Minibinder variants against a death-on-curing family toxin

The target is a death-on-curing family toxin, or possibly one domain of it, from a type II toxin-antitoxin system of Micrococcaceae. Its binding site is mostly helical and mixes hydrophobic side chains with polar and charged ones.

Target sequence: MGHDVYESLELKAAVLLESAARNHPLVDGNKRTSWTLMVLFLWLNGYRHDFGTDSAFDLVVGVAEGRLSLEESSARIGARMVRREG

Starting binder, with 67 residues and three helices: NDPLEKENITKKEFKELMDLLNEVVKKVEKETAGMGLGINEFYEVVMKEVEKDPEVKKKIKEYFSKF

In silico complex, binder last:
Amino acid sequence: MGHDVYESLELKAAVLLESAARNHPLVDGNKRTSWTLMVLFLWLNGYRHDFGTDSAFDLVVGVAEGRLSLEESSARIGARMVRREG
Amino acid sequence: NDPLEKENITKKEFKELMDLLNEVVKKVEKETAGMGLGINEFYEVVMKEVEKDPEVKKKIKEYFSKF
Repeated sequence: MGHDVYESLELKAAVLLESAARNHPLVDGNKRTSWTLMVLFLWLNGYRHDFGTDSAFDLVVGVAEGRLSLEESSARIGARMVRREG
Repeated sequence: NDPLEKENITKKEFKELMDLLNEVVKKVEKETAGMGLGINEFYEVVMKEVEKDPEVKKKIKEYFSKF
């Protein structure tokens, strides 16, 4: 029941991150803004994250450079999503 | 005009959202420039800035509700 919504949410977050990181012409600001957009999406949907700085950087760079599939990035996001009151 | 309209509308709405968030990020960058914040601390400040402004918060929620 909640699993379908949860998986859909992490996939949406992955799509959002990829779109922001790869389709916007900004250089360094693009990665920062892309990360913020994805984190804000999770936050507004009731979740925070527990990525460390290195794992967050690896995710954003891997997505931006086209080295991570949506399945891979969505799995990493899902593994780090933490319900904000649950 | 379903699939093609969806792609074009999504890009336009996405750009508008990115511009809105970029303005919030720039504001927080200026306000925190001398504080030496880590990346997670920085983004907590950004999220709090969004929460403090009901008009910005509502606008961002409306964009995400369409997504």

All structures and changes in binding described here come from computation, not from measurement. Each mutant is made from and compared with the reference, the best design up to that point.

1. Problem: What does F67R do at the binder's C-terminus? Solution: The predicted effect is negative. Phe67 rests against target Lys12, Leu16 and Phe41, whereas the mutant cannot be placed reliably on the target. A positive charge probably suits neither the hydrophobic residues nor the lysine.

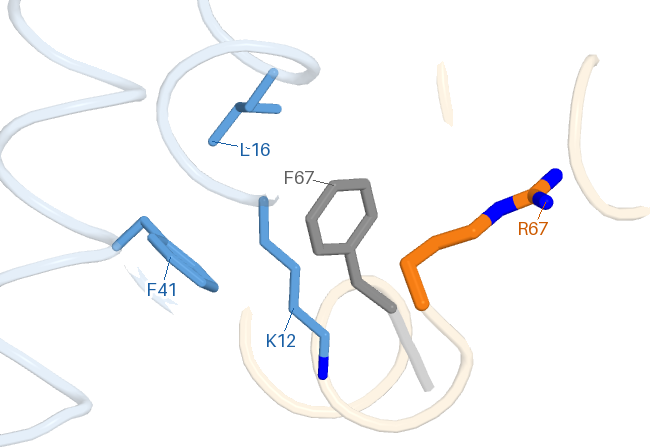
F67R beside target Lys12, Leu16 and Phe41, with the old side chain in gray, the new in orange and the target's in blue. These views use one predicted model apiece and draw its polar contacts as dashes; the text counts only contacts that most of the models share.

2. Problem: How does F64Q, in helix 3, fare? Solution: This mutant is predicted to bind more weakly. Phe64 sits among target Leu16, Leu37, Leu40, Phe41 and Leu44, and with glutamine the modelled complex becomes uncertain. A polar amide would likely find few hydrogen-bond partners in so oily a patch.

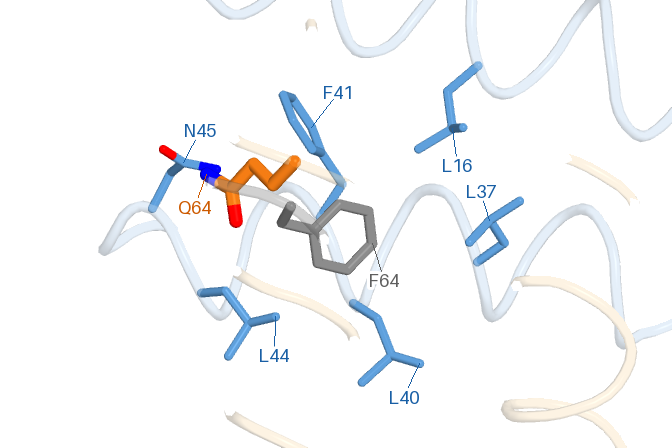
F64Q among target Leu16, Leu37, Leu40, Phe41 and Leu44.

3. Problem: What follows when D19L removes a charge from helix 1? Solution: Predicted binding is about the same, so the reference stays. Asp19 has no lasting contact, while leucine reaches target Leu26, and binder Phe14, Lys15 and Met18 meet target Pro25. Loss of the hydrogen bond from binder Asn40 to the target's Phe51 backbone may offset these additions.

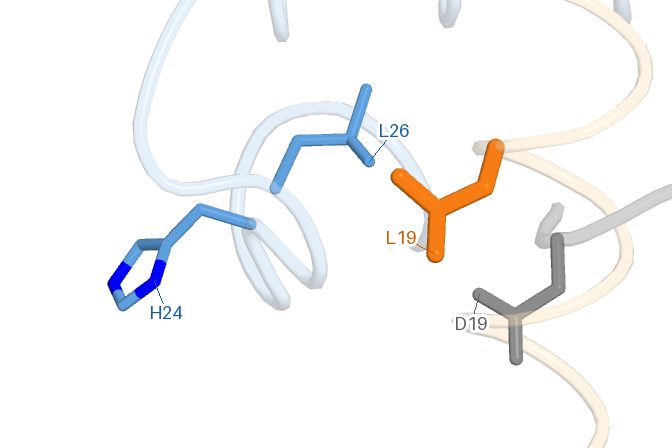
D19L near target His24 and Leu26.

4. Problem: What comes of E7T, in the N-terminal loop? Solution: It brings a large predicted gain, and this mutant becomes the reference. Neither side chain touches the target steadily, and binder Phe67 loses its packing against target Lys12 and Phe41. The contacts do not explain the gain.

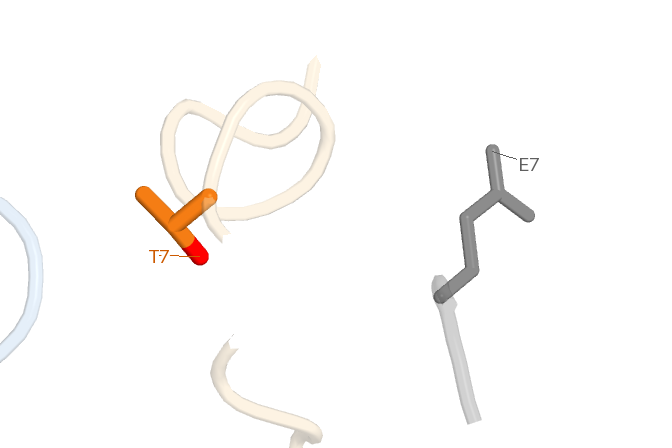
E7T, with the old binder laid onto the new pose and no target residue near enough to draw.

5. Problem: How does helix 2 take N40V? Solution: The mutation is predicted to be tolerated, but is not kept. Asn40 hydrogen-bonds to the backbone of target Phe51, while valine makes no persistent contact. That bond seems to add little, perhaps because water can take its place.

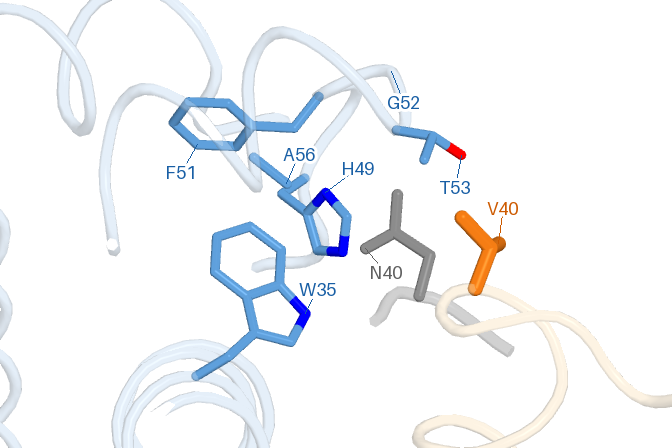
N40V near target Trp35, His49 and Phe51.

6. Problem: What is the effect of M18L, in helix 1? Solution: The predicted effect is neutral, and methionine stays. Met18 lies against target Ala20 and Thr33; the branched leucine meets target His24 instead, and binder Tyr43 loses touch with target Thr36. The two packing arrangements appear roughly equivalent.

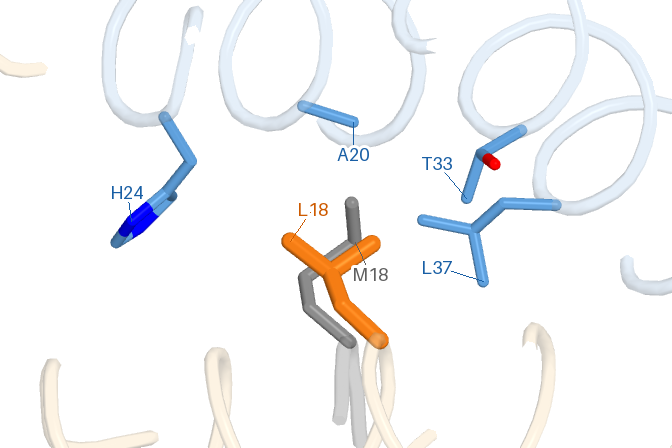
M18L with target Ala20, His24, Thr33 and Leu37.

7. Problem: What happens when V25A shortens a helix 1 side chain? Solution: Predicted binding hardly moves, and the reference stands. Neither Val25 in this reference nor the new alanine keeps hold of the target, so there is probably little packing to lose.

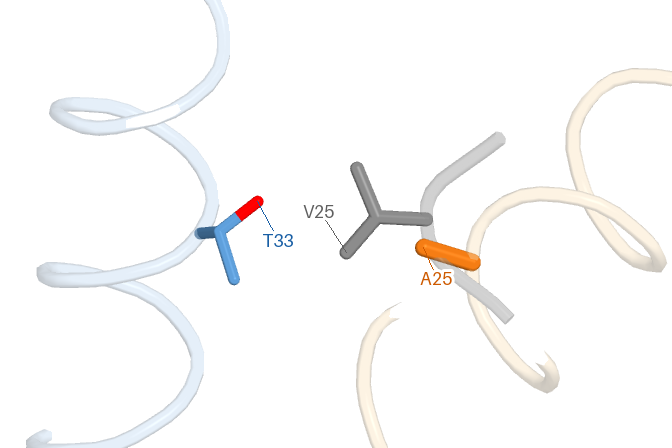
V25A near target Thr33.

8. Problem: How does F64W, a larger ring in helix 3, compare? Solution: It gives a predicted loss. Tryptophan retains target Leu16, Leu37 and Phe41 but gives up Leu40 and Leu44, suggesting a poorer fit to the patch. Binder Asp2 gains hydrogen bonds to target Ser19 and His24 and contact with Asn23, apparently without making up the difference.

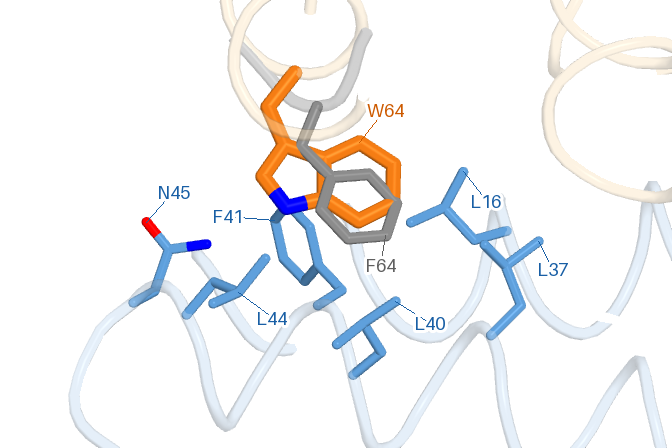
F64W among target Leu16, Leu37, Leu40, Phe41 and Leu44.

9. Problem: What does L4Y do in the N-terminal loop? Solution: It is predicted to be damaging. Both leucine and tyrosine lean on target Ser19, so the contacts leave the loss unexplained. The bulkier ring may be harder to accommodate.

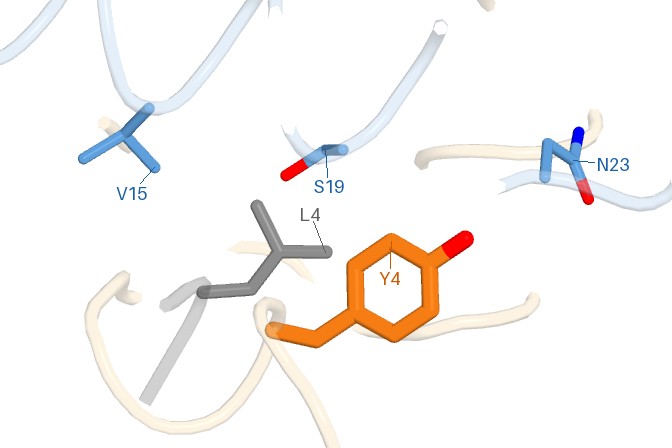
L4Y beside target Val15, Ser19 and Asn23.

10. Problem: What if F67E puts an acidic side chain at the C-terminus? Solution: The mutant is predicted to bind far more weakly. In this reference, Phe67 touches target Val15 and Leu16 and forms a backbone hydrogen bond to target Lys12. With glutamate, no dependable binding arrangement emerges. Since arginine also does poorly, the patch seems to disfavor charge of either sign.

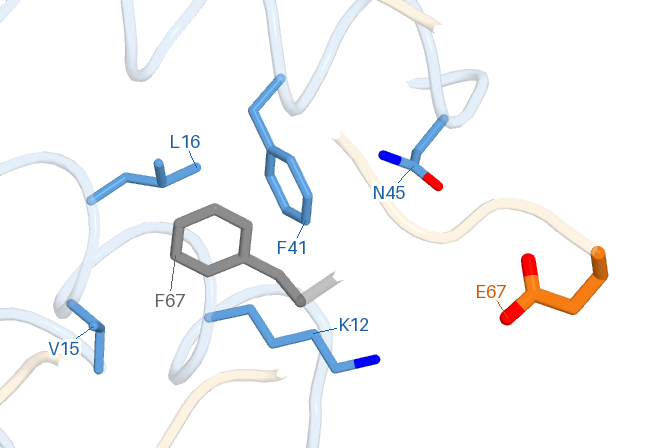
F67E laid onto the earlier design's pose, near target Lys12, Val15, Leu16 and Phe41.

11. Problem: How does L17F, in helix 1, turn out? Solution: The predicted effect is negative. Either side chain meets target Leu37, but in the mutant binder Lys57 parts from target Leu44. The rigid ring may disturb how the binder's helices sit together.

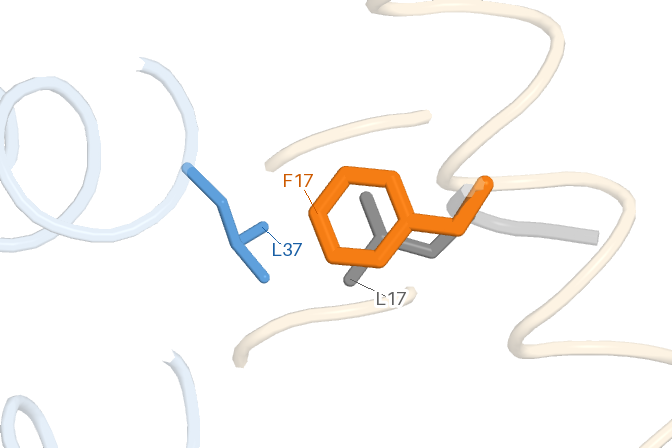
L17F beside target Leu37.

12. Problem: What results from N22W, also in helix 1? Solution: No real change in binding is predicted, and the mutation is set aside. Asn22 only grazes target Val27 and Thr33, while tryptophan settles against Thr33. That small, partly polar partner probably buries little of the ring.

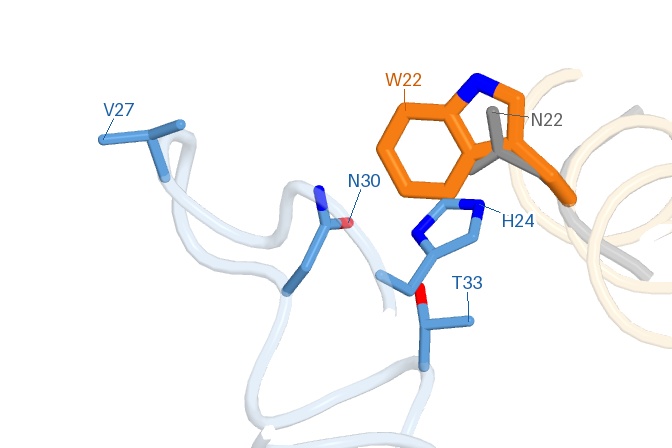
N22W near target His24, Val27, Asn30 and Thr33.

13. Problem: What does F67I do at the C-terminus? Solution: This mutant is predicted to bind more tightly and becomes the reference, retaining E7T. Isoleucine packs against target Lys12 and Leu16, without phenylalanine's Val15 contact or backbone hydrogen bond. Unlike arginine and glutamate it keeps the position hydrophobic, and its compact shape may fit the lysine's hydrocarbon stem better than a ring does.

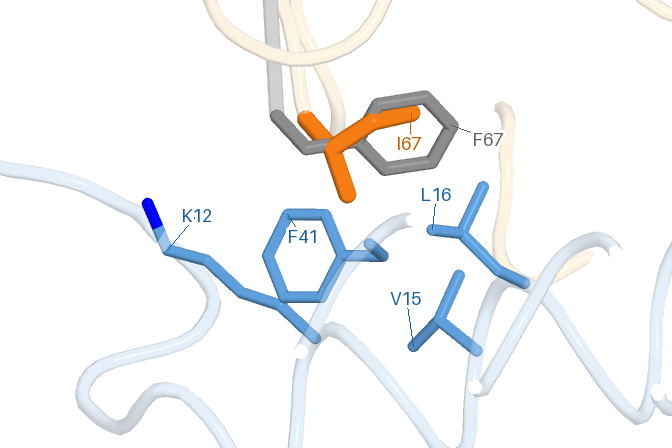
F67I with target Lys12, Val15, Leu16 and Phe41.

14. Problem: What happens when Y43A removes a ring from helix 2? Solution: The mutation is predicted to be strongly advantageous and joins E7T and F67I in the reference. Tyr43 contacts target Trp35, Thr36, Val39 and His49, hydrogen-bonding to the histidine; alanine keeps only Thr36 and Val39. Meanwhile binder Ile39 gains contact with target Arg32, and binder Leu21 loses target Thr36. A small, helix-favoring residue may let helix 2 seat better, outweighing the lost contacts.

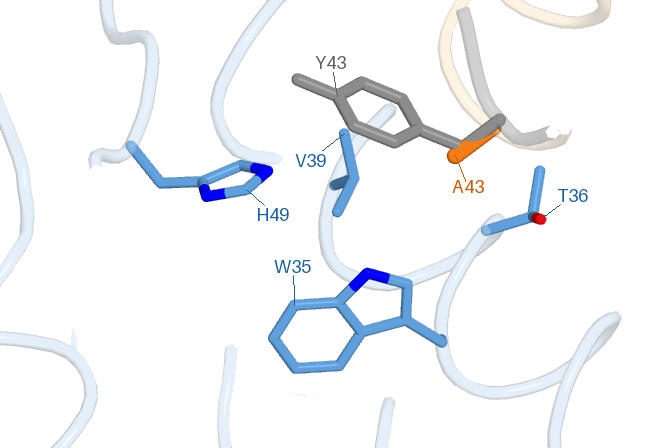
Y43A facing target Trp35, Thr36, Val39 and His49.

15. Problem: How does M47Q, a turn further along helix 2, fare? Solution: It is predicted to be tolerated, with no change of reference. Met47 touches target Val39 and Trp43, whereas glutamine touches Leu40 and Trp43, and binder Ile60 loses target Leu40. Being similar in length, glutamine may offer comparable packing despite its polar tip.

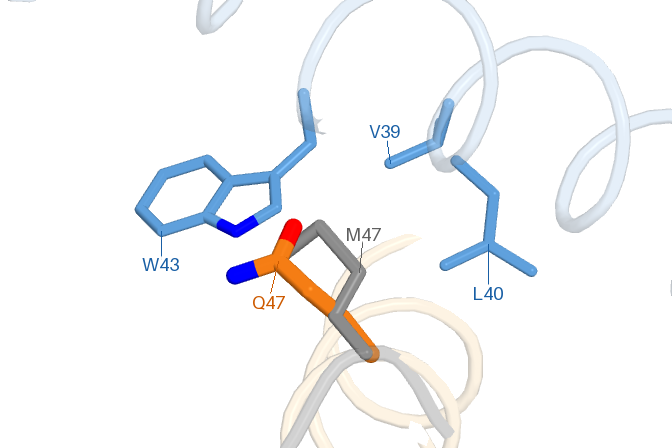
M47Q with target Val39, Leu40 and Trp43.

16. Problem: What is the effect of F64L, in helix 3? Solution: Predicted binding stays about level, and phenylalanine is retained. Leucine holds on to target Leu16 and Phe41 but not Leu37, Leu40 or Leu44. Taken with glutamine and tryptophan, this suggests that a hydrophobic side chain of moderate size matters more than aromaticity.

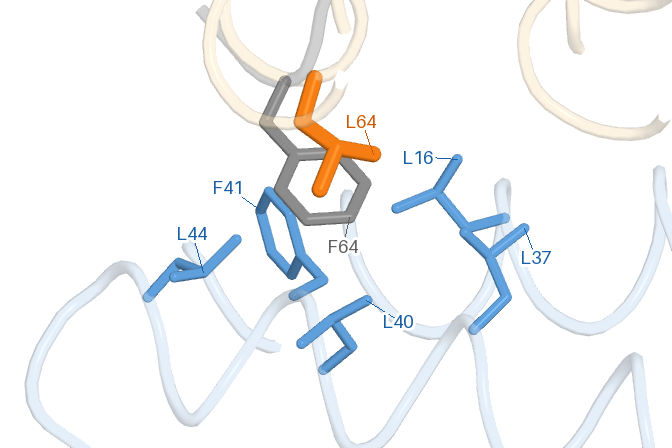
F64L among target Leu16, Leu37, Leu40, Phe41 and Leu44.

17. Problem: What follows when K61E reverses a charge in helix 3? Solution: The predicted effect is negligible, so lysine stays. Both residues rest on target Leu44, presumably through their methylene groups, which would make the charge at the tip unimportant.

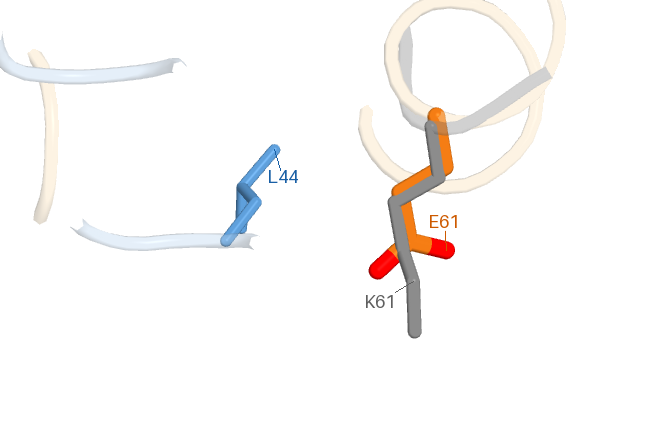
K61E beside target Leu44.

18. Problem: How does M47V, in helix 2, compare? Solution: Neither gain nor loss is predicted, and the reference is unchanged. Like glutamine, valine trades target Val39 for Leu40 while keeping Trp43. The position seems to accept varied side chains that reach this tryptophan.

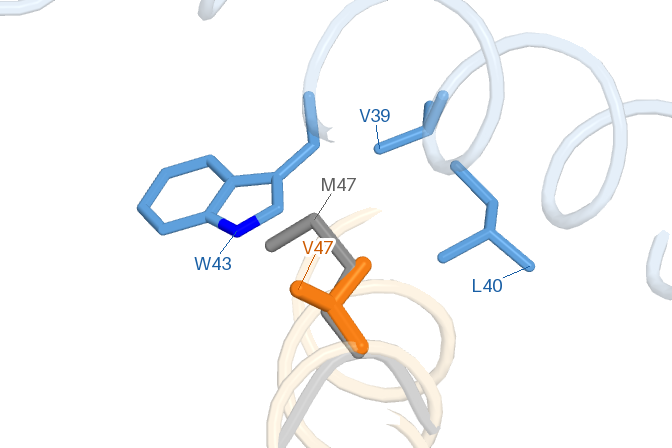
M47V with target Val39, Leu40 and Trp43.

The best design overall carries E7T, Y43A and F67I. It is predicted to bind far more tightly than the starting binder, and its interface is modelled with confidence.

Final sequence: NDPLEKTNITKKEFKELMDLLNEVVKKVEKETAGMGLGINEFAEVVMKEVEKDPEVKKKIKEYFSKI

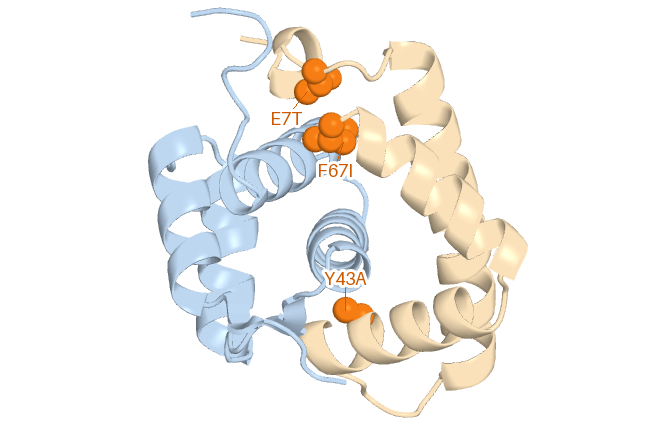
The final complex, with the target pale blue, the binder pale orange and the side chains from E7T, Y43A and F67I as orange spheres.

Against this target, the predictions favor a hydrophobic C-terminal end on the binder. Position 64 covers the patch around target Leu16 and Phe41 and suits phenylalanine or leucine, while position 67 does best with isoleucine, against target Lys12 and Leu16. On helix 2, they favor small alanine over tyrosine at 43, facing target Thr36 and Val39. Threonine is strongly preferred to glutamate at 7; it touches target Tyr6 in the final model, but that contact is absent when the gain first appears.

Binder Phe14, Leu17 and Leu21 gather around target Leu37, binder Glu29 forms a salt bridge with target Arg32, and binder Glu51 hydrogen-bonds to target Trp43, though of these only Leu17 is varied. Binder positions 18, 19, 22, 25, 40, 47 and 61 accept the replacements tried. The predictions argue against charge at 67, glutamine or tryptophan at 64, and aromatic rings in place of the leucines at 4 and 17.